User: I want to understand what makes a nanobody better against one particular protein surface. The patch is awkward: greasy valines and leucines sit beside a histidine, an asparagine and an acidic aspartate, so a binder must bury oily side chains and still satisfy polar and charged groups. The target is the tyrosine specific protein phosphatases domain-containing protein from Methylococcaceae, possibly just one domain of it.
Target sequence: MTYQQKDKLFISSLPSLIELERLNKIRGVNSLVNVAGVDIKEIYTESQLLGFTILQYDFADVFTHGNSITDFSKEEKIYVNLYETVSEIEHRIAFANAVKGLKQLLENGQPTLIFCHRGLSRSPLVAASALNFIHDESLTQTIERIHSIQPSAQFTDVGISALLWCRNQLG
Starting nanobody: QVQLQESGGGLVQPGGSLRLSCAASGFLSDILLLRWYRQAPGEEREFVAFIVPKIDYTNYADSVKGRFTISRDNGKNTLYLQMNSLKPEDTAVYFCVATDKKLRDSWGQGTQVTVSS

Predicted starting complex, target first:
């Protein structure tokens, strides 16, 4: 199945109501993945959410505790071990479930917005993890793809470790 | 609760070296990772280096790679930052930071490093 990310996947901070309505009416977004750790019903009314498929996942943003990386030459085993070492099992399970949920929506052709609080860490990382799995491509290719959608996305060594860990668990 | 105290800062000429120490006390078994940050006057704190002691994983900011080395002493509760080939741009207060398993950060008070001729 050929997949176009620009037309099907959106990444943001917590969207305003105006942004959400525009995405729905103009871009056809009908699925939401909330990884901000705040219940979406605390943000929007039931009528504002009508017609959306909604997935919500809550996991700690440990990904900001590393440093941004541009060199992926370290062995993948080292990166996988890093995320397992710095995270609790409950958060790893929730992260993996977010990746699976997003992957399923995208494979079904559902136009989807994924968001977290700032749109810089959790939501780009879940999106990257899902797209890396779907396209079976290099980390560099995936990061470039995400930056074409959300140029401000920040990938740290801990974040890349989580991506690689998730690929190993689900693959 | 982890308590941290930095030492080893001072005045050094460009091209010189310093070794910073960070002594940790308290509940050390809960430390998940350790970091060095720095802050120049009027600027935001900047990441310098981190270590995950359990697996001896280290990483560095691009600005210090090849010049700085983070390490710790086996059997002792001390984190180190070896700083070589120092430049005026490295002038800052340097902080060590410990992050516990609940992702709570404990900060030291900082030690001043000044690189000037």

Advisor: Number both chains sequentially from their first residue, so the binder's numbers won't match the usual antibody schemes. Everything here is computed, not measured: a structure prediction model's interface score, not an assay, decides whether a mutation counts as better or worse. In the starting model, CDR2 does much of the work. Binder F50 lies against target G66 and D157, while binder Y57 packs around L82 and hydrogen-bonds to D157. CDR1 and CDR3 add contacts near target V86, V62 and H65.

User: Take F50 in CDR2 first. What if a candidate carries F50→S?

Advisor: It scores below the template, so F50 stays. The phenylalanine covers target G66 and D157; the model doesn't settle on a position for the serine. A likely reason is size: serine is too small to replace the ring's contact surface.

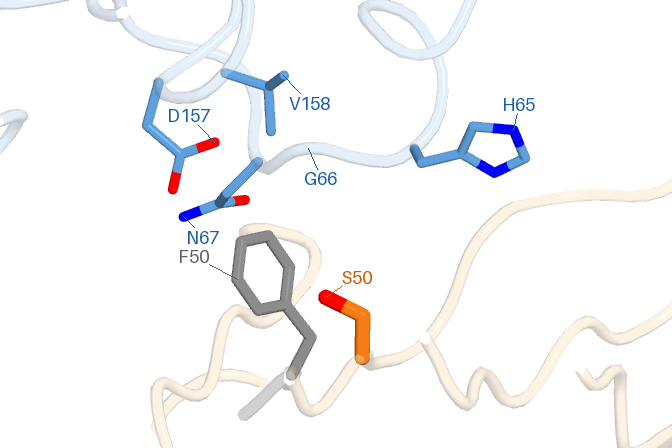
F50→S near target G66, N67 and D157, with the old side chain gray, the new one orange and the target's residues blue. Here and below, any dashes link polar atoms that lie close in one sampled model; a bond that most other predictions lack is treated as absent in the text.

User: D157 is acidic. Does F50→R exploit that?

Advisor: Not according to the model: this candidate is also predicted to impair binding, and the template is unchanged. Arginine has the opposite charge to D157, yet its placement is too uncertain to show a salt bridge. Perhaps charge alone doesn't make up for the lost aromatic ring.

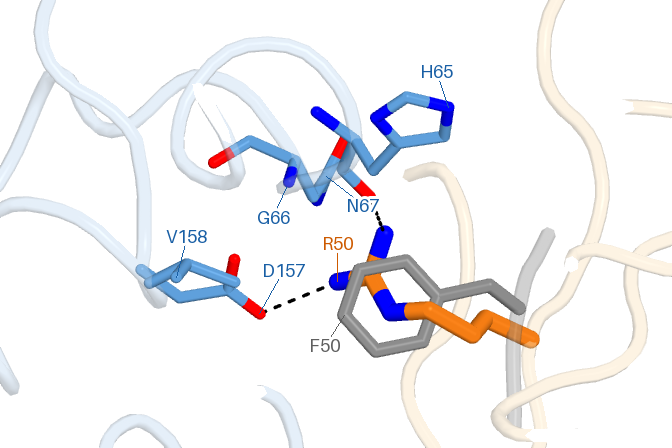
F50→R beside target G66, N67 and D157.

User: Let's move to R35 in CDR1. What does R35→Q do?

Advisor: It is expected to hurt, and R35 is kept. The arginine makes only slight contact with target H65, and the glutamine has no reliable placement. Glutamine is polar but neutral, so the loss of positive charge may matter, though such a thin contact explains little by itself.

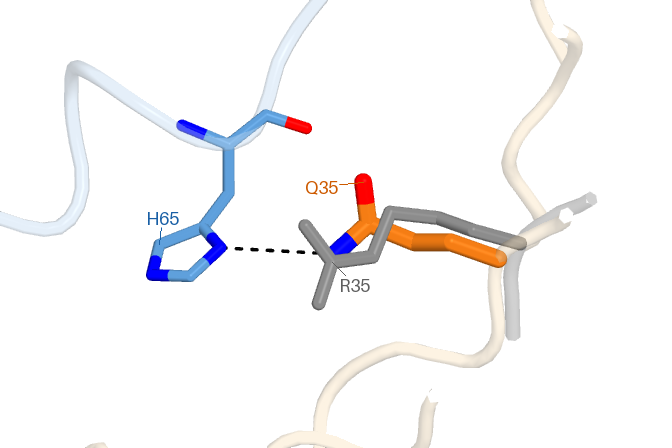
R35→Q and its neighbor on the target, H65.

User: And L32, also in CDR1, as L32→Y?

Advisor: That candidate ranks below the template, which keeps its leucine. L32 packs against target V86, one oily side chain on another. The tyrosine can't be placed with confidence; its greater bulk and polar hydroxyl may suit this spot less well.

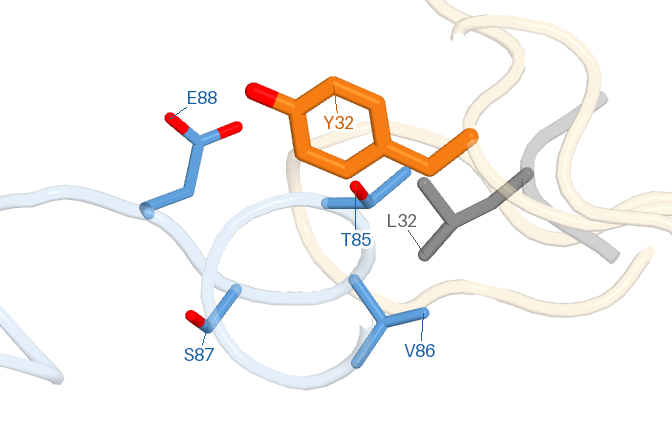
L32→Y close to target T85, V86 and E88.

User: In CDR3, T99 sits near a histidine. How does T99→D fare?

Advisor: Worse, by the model's ranking, so the threonine remains. T99 rests against target H65, and no dependable contact can be read for the aspartate. One might hope for an attraction between acid and histidine, but the prediction shows none. A full charge may simply be costly to bury here.

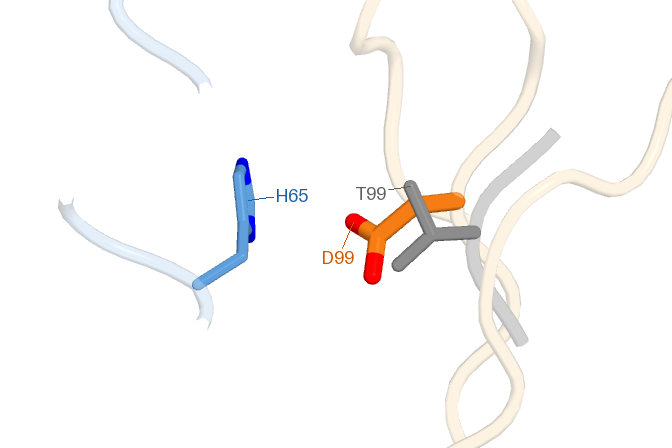
T99→D facing target H65.

User: What about T58→L, back in CDR2?

Advisor: This mutation is predicted to impair binding, and the template stands. T58 has no lasting contact with the target to begin with, and the leucine's position is unclear. The contacts therefore don't explain the drop.

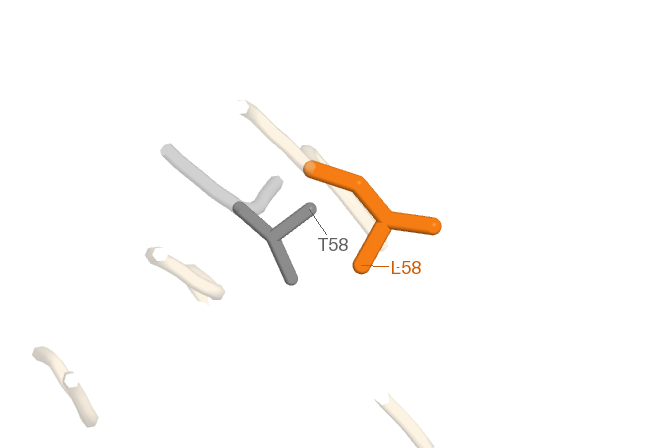
T58→L, with no target residue close enough to be drawn.

User: Then L103 in CDR3. Can it shrink, as L103→G?

Advisor: The smaller residue scores lower, and L103 is retained. Leucine packs on target V62, whereas glycine has no side chain to do so. Lost hydrophobic contact is the simplest inference, although the model is unsure of the local arrangement.

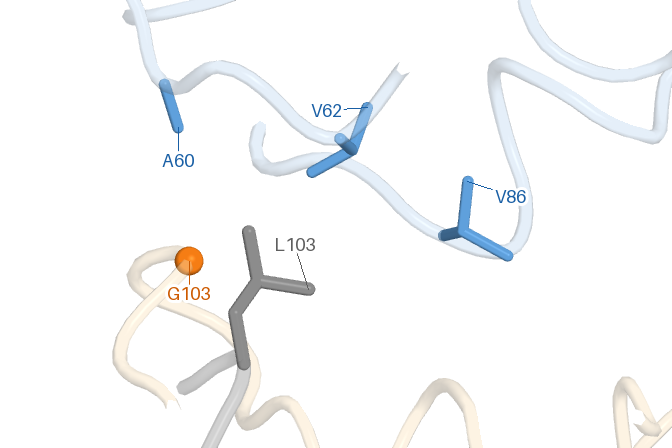
L103→G near target A60, V62 and V86.

User: K54 in CDR2 touches T85. Does K54→N keep that contact?

Advisor: Not visibly, and the candidate falls below the template, so K54 is carried on. The lysine lies along target T85; the asparagine has no trustworthy pose. Being shorter and uncharged, it may reach the threonine less well.

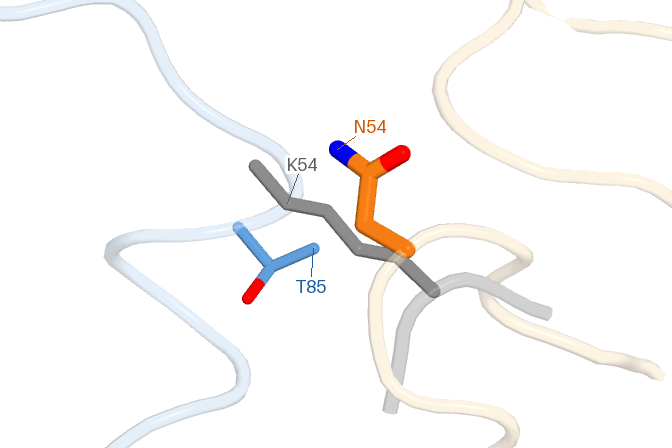
K54→N by target T85.

User: Return to position 50, this time with F50→Y.

Advisor: This one is predicted to improve binding, and Y50 enters the template. The phenylalanine packs on target G66 and D157. The tyrosine keeps both contacts, adds N67 and forms a hydrogen bond with D157. The likely gain is a polar group added to a ring that already fits. Nearby, binder N59 starts to pack on N67, while V52 loses its contact with L82.

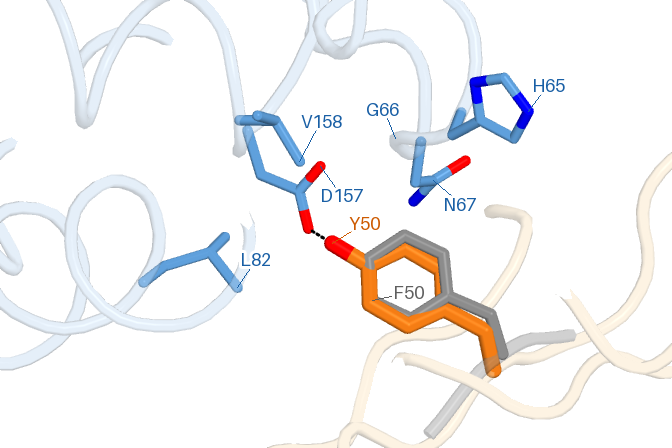
F50→Y against target G66, N67 and D157.

User: Y57 is another CDR2 tyrosine near D157. What happens with Y57→D?

Advisor: The predicted loss is large, and Y57 stays. In the template it packs on target Y79 and L82 and hydrogen-bonds to D157. The aspartate has no confident placement. It gives up the ring and puts a negative charge near an acidic residue, so lost packing and repulsion are both plausible causes.

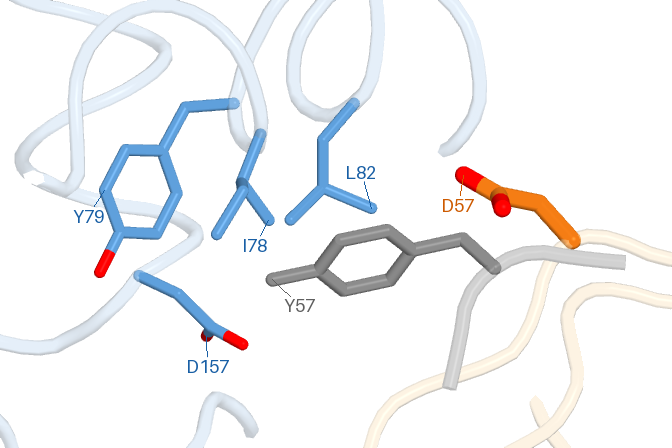
Y57→D near target Y79, L82 and D157.

User: Now that position 50 is a tyrosine, how does Y50→T compare?

Advisor: It scores below the template, so Y50 is kept. Tyrosine's packing on target G66, N67 and D157 disappears, as does its hydrogen bond to D157; the threonine makes no steady contact. Binder I55 gains N81 and Y57 gains packing on D157, but the backbone hydrogen bond from binder Y60 to N67 is lost. A hydroxyl without the ring seems insufficient.

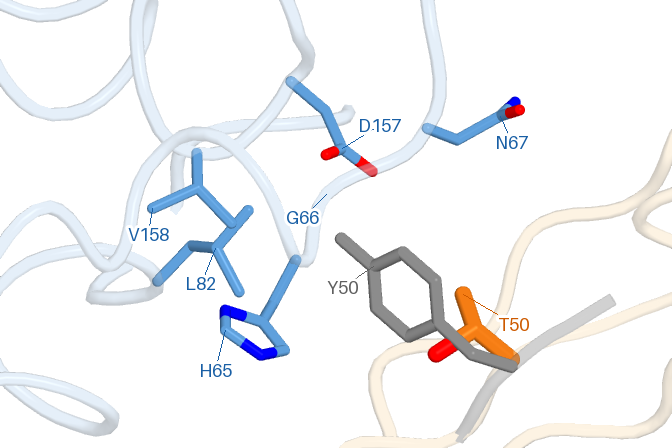
Y50→T in the area of target G66, N67 and D157.

User: And position 35 again, with R35→K?

Advisor: Here the model expects a benefit, and K35 joins the template. Arginine only grazes target H65, whereas lysine hydrogen-bonds to it. Binder L103 also begins to pack on H65. Lysine keeps the positive charge that glutamine lacks, and its slimmer end may fit better.

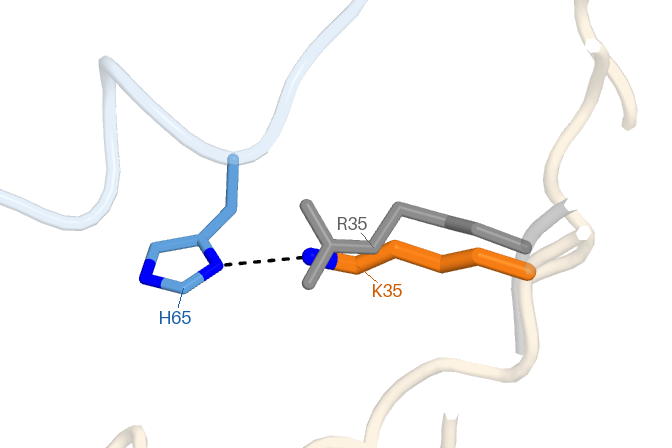
R35→K beside target H65.

User: N59 in CDR2 contacts both N67 and D157. What does N59→T change?

Advisor: It ranks above the template, so T59 is carried forward. Asparagine hydrogen-bonds to target N67 and D157 and packs on N67. Threonine keeps the hydrogen bond and packing at N67 but drops the one to D157. The contact count doesn't explain a gain; perhaps leaving fewer polar groups to satisfy helps.

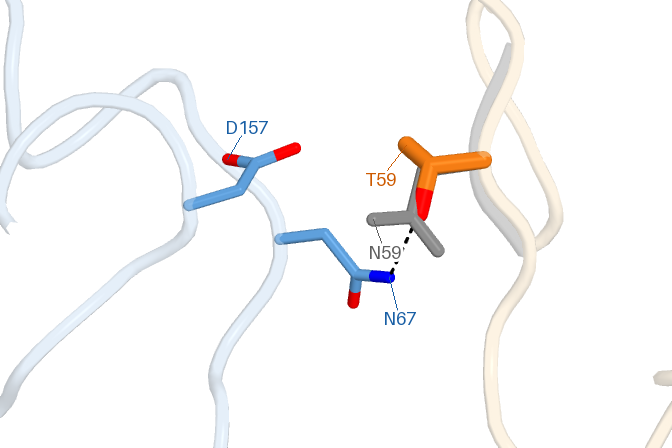
N59→T with target N67 and D157.

User: With K35 in place, L103 reaches two target residues. How about L103→T?

Advisor: This candidate is far below the template in the predictions, and L103 remains. Leucine packs on target V62 and H65. Threonine still packs on V62, and its backbone hydrogen-bonds to H65, but its side chain no longer packs there. A smaller, more polar side chain probably buries less oily surface, though that alone may not account for so large a drop.

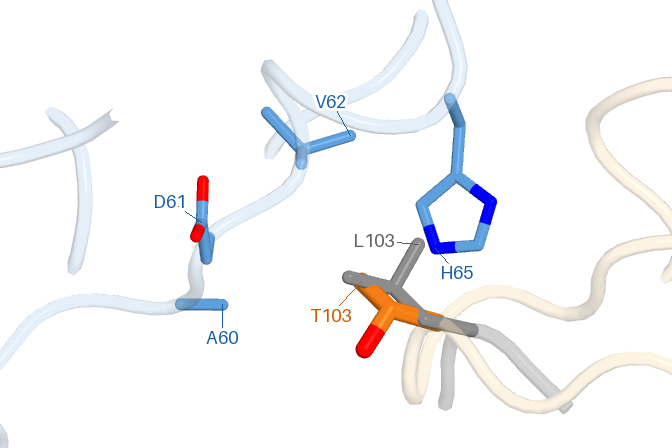
L103→T near target V62 and H65.

User: L33, in CDR1, has hardly featured. What about L33→F?

Advisor: It is predicted to improve binding, and F33 becomes part of the template. Leucine makes only passing contact with target H65 and V86; phenylalanine packs on V62, H65, V86 and V158. The broad ring plausibly covers more of this oily patch. That seems to outweigh two losses: K35's hydrogen bond to H65 and Y50's packing on D157.

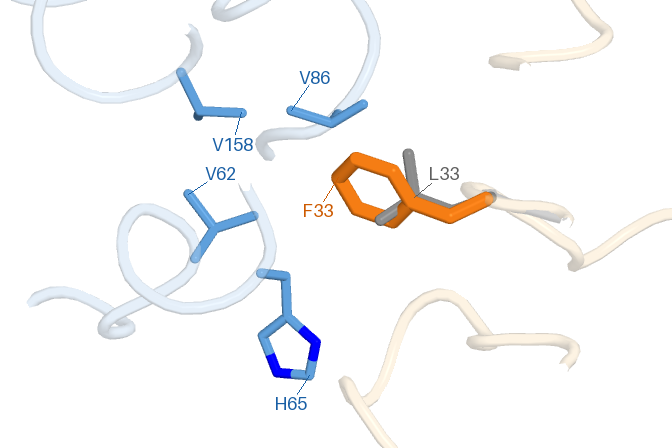
L33→F among target V62, H65, V86 and V158.

User: Does the same logic work in CDR2, with I55→F?

Advisor: No; the model places it below the template, and I55 stays. Isoleucine packs on target T85, while phenylalanine packs on N81, L82 and T85. K35's hydrogen bond to H65 and Y50's packing on D157 even return. On contacts alone it should look better, so they don't explain the result.

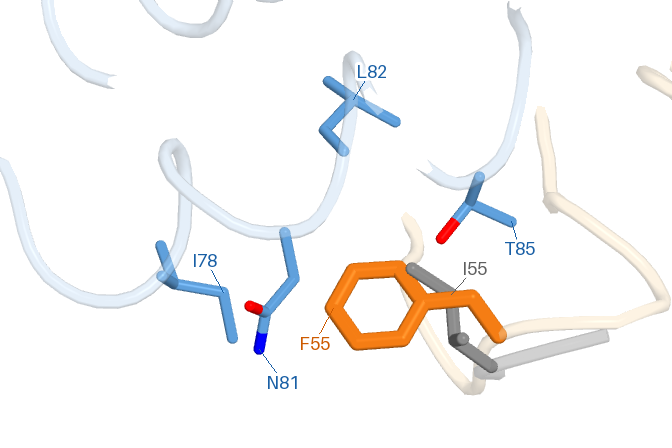
I55→F around target N81, L82 and T85.

User: Which design does that leave as the overall best?

Advisor: The one with L33→F, R35→K, F50→Y and N59→T, which ranks far above the starting nanobody in the predictions.
Best design: QVQLQESGGGLVQPGGSLRLSCAASGFLSDILFLKWYRQAPGEEREFVAYIVPKIDYTTYADSVKGRFTISRDNGKNTLYLQMNSLKPEDTAVYFCVATDKKLRDSWGQGTQVTVSS

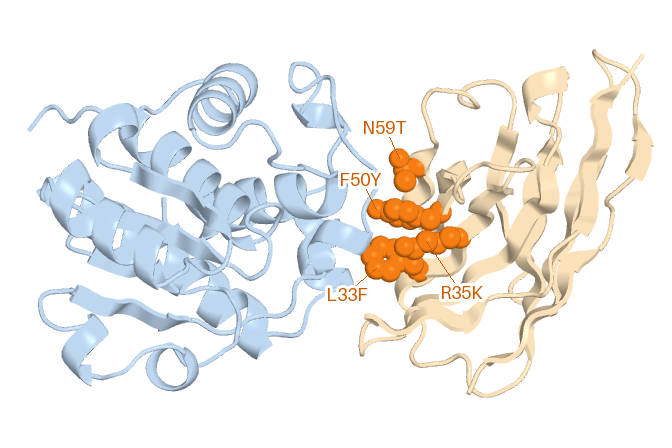
The whole final complex, with the target pale blue, the binder pale orange and the side chains that differ from the start as orange spheres.

User: So what does this target want from a binder?

Advisor: The predictions favor an aromatic core in CDR2. Position 50 wants a ring, ideally tyrosine, which can also hydrogen-bond to target D157; serine, threonine and arginine all score lower there. Y57 is worth keeping for its packing on Y79 and L82 and its bond to D157, and an acid there is predicted to be very costly.

Around target V62, H65 and V86, the model favors oily side chains: leucine at 32, phenylalanine at 33 and leucine at 103, where both smaller replacements do worse. Position 35 favors lysine over arginine, and arginine over neutral glutamine. Its bond to H65 comes and goes between models, so that bond may not be the whole story.

At the edges, threonine is preferred to asparagine at 59, beside N67, and lysine to asparagine at 54, beside T85. Threonine at 99 is favored over aspartate. Avoid adding acids near D157 or H65, trimming the side chains that cover the oily patch, or assuming that a bigger ring always helps: I55→F gains contacts and still scores lower. T58→L also ranks lower for no visible reason. F47, V52 and Y60 touch the target too, but no mutation tests them, so keeping them is a cautious default rather than a lesson.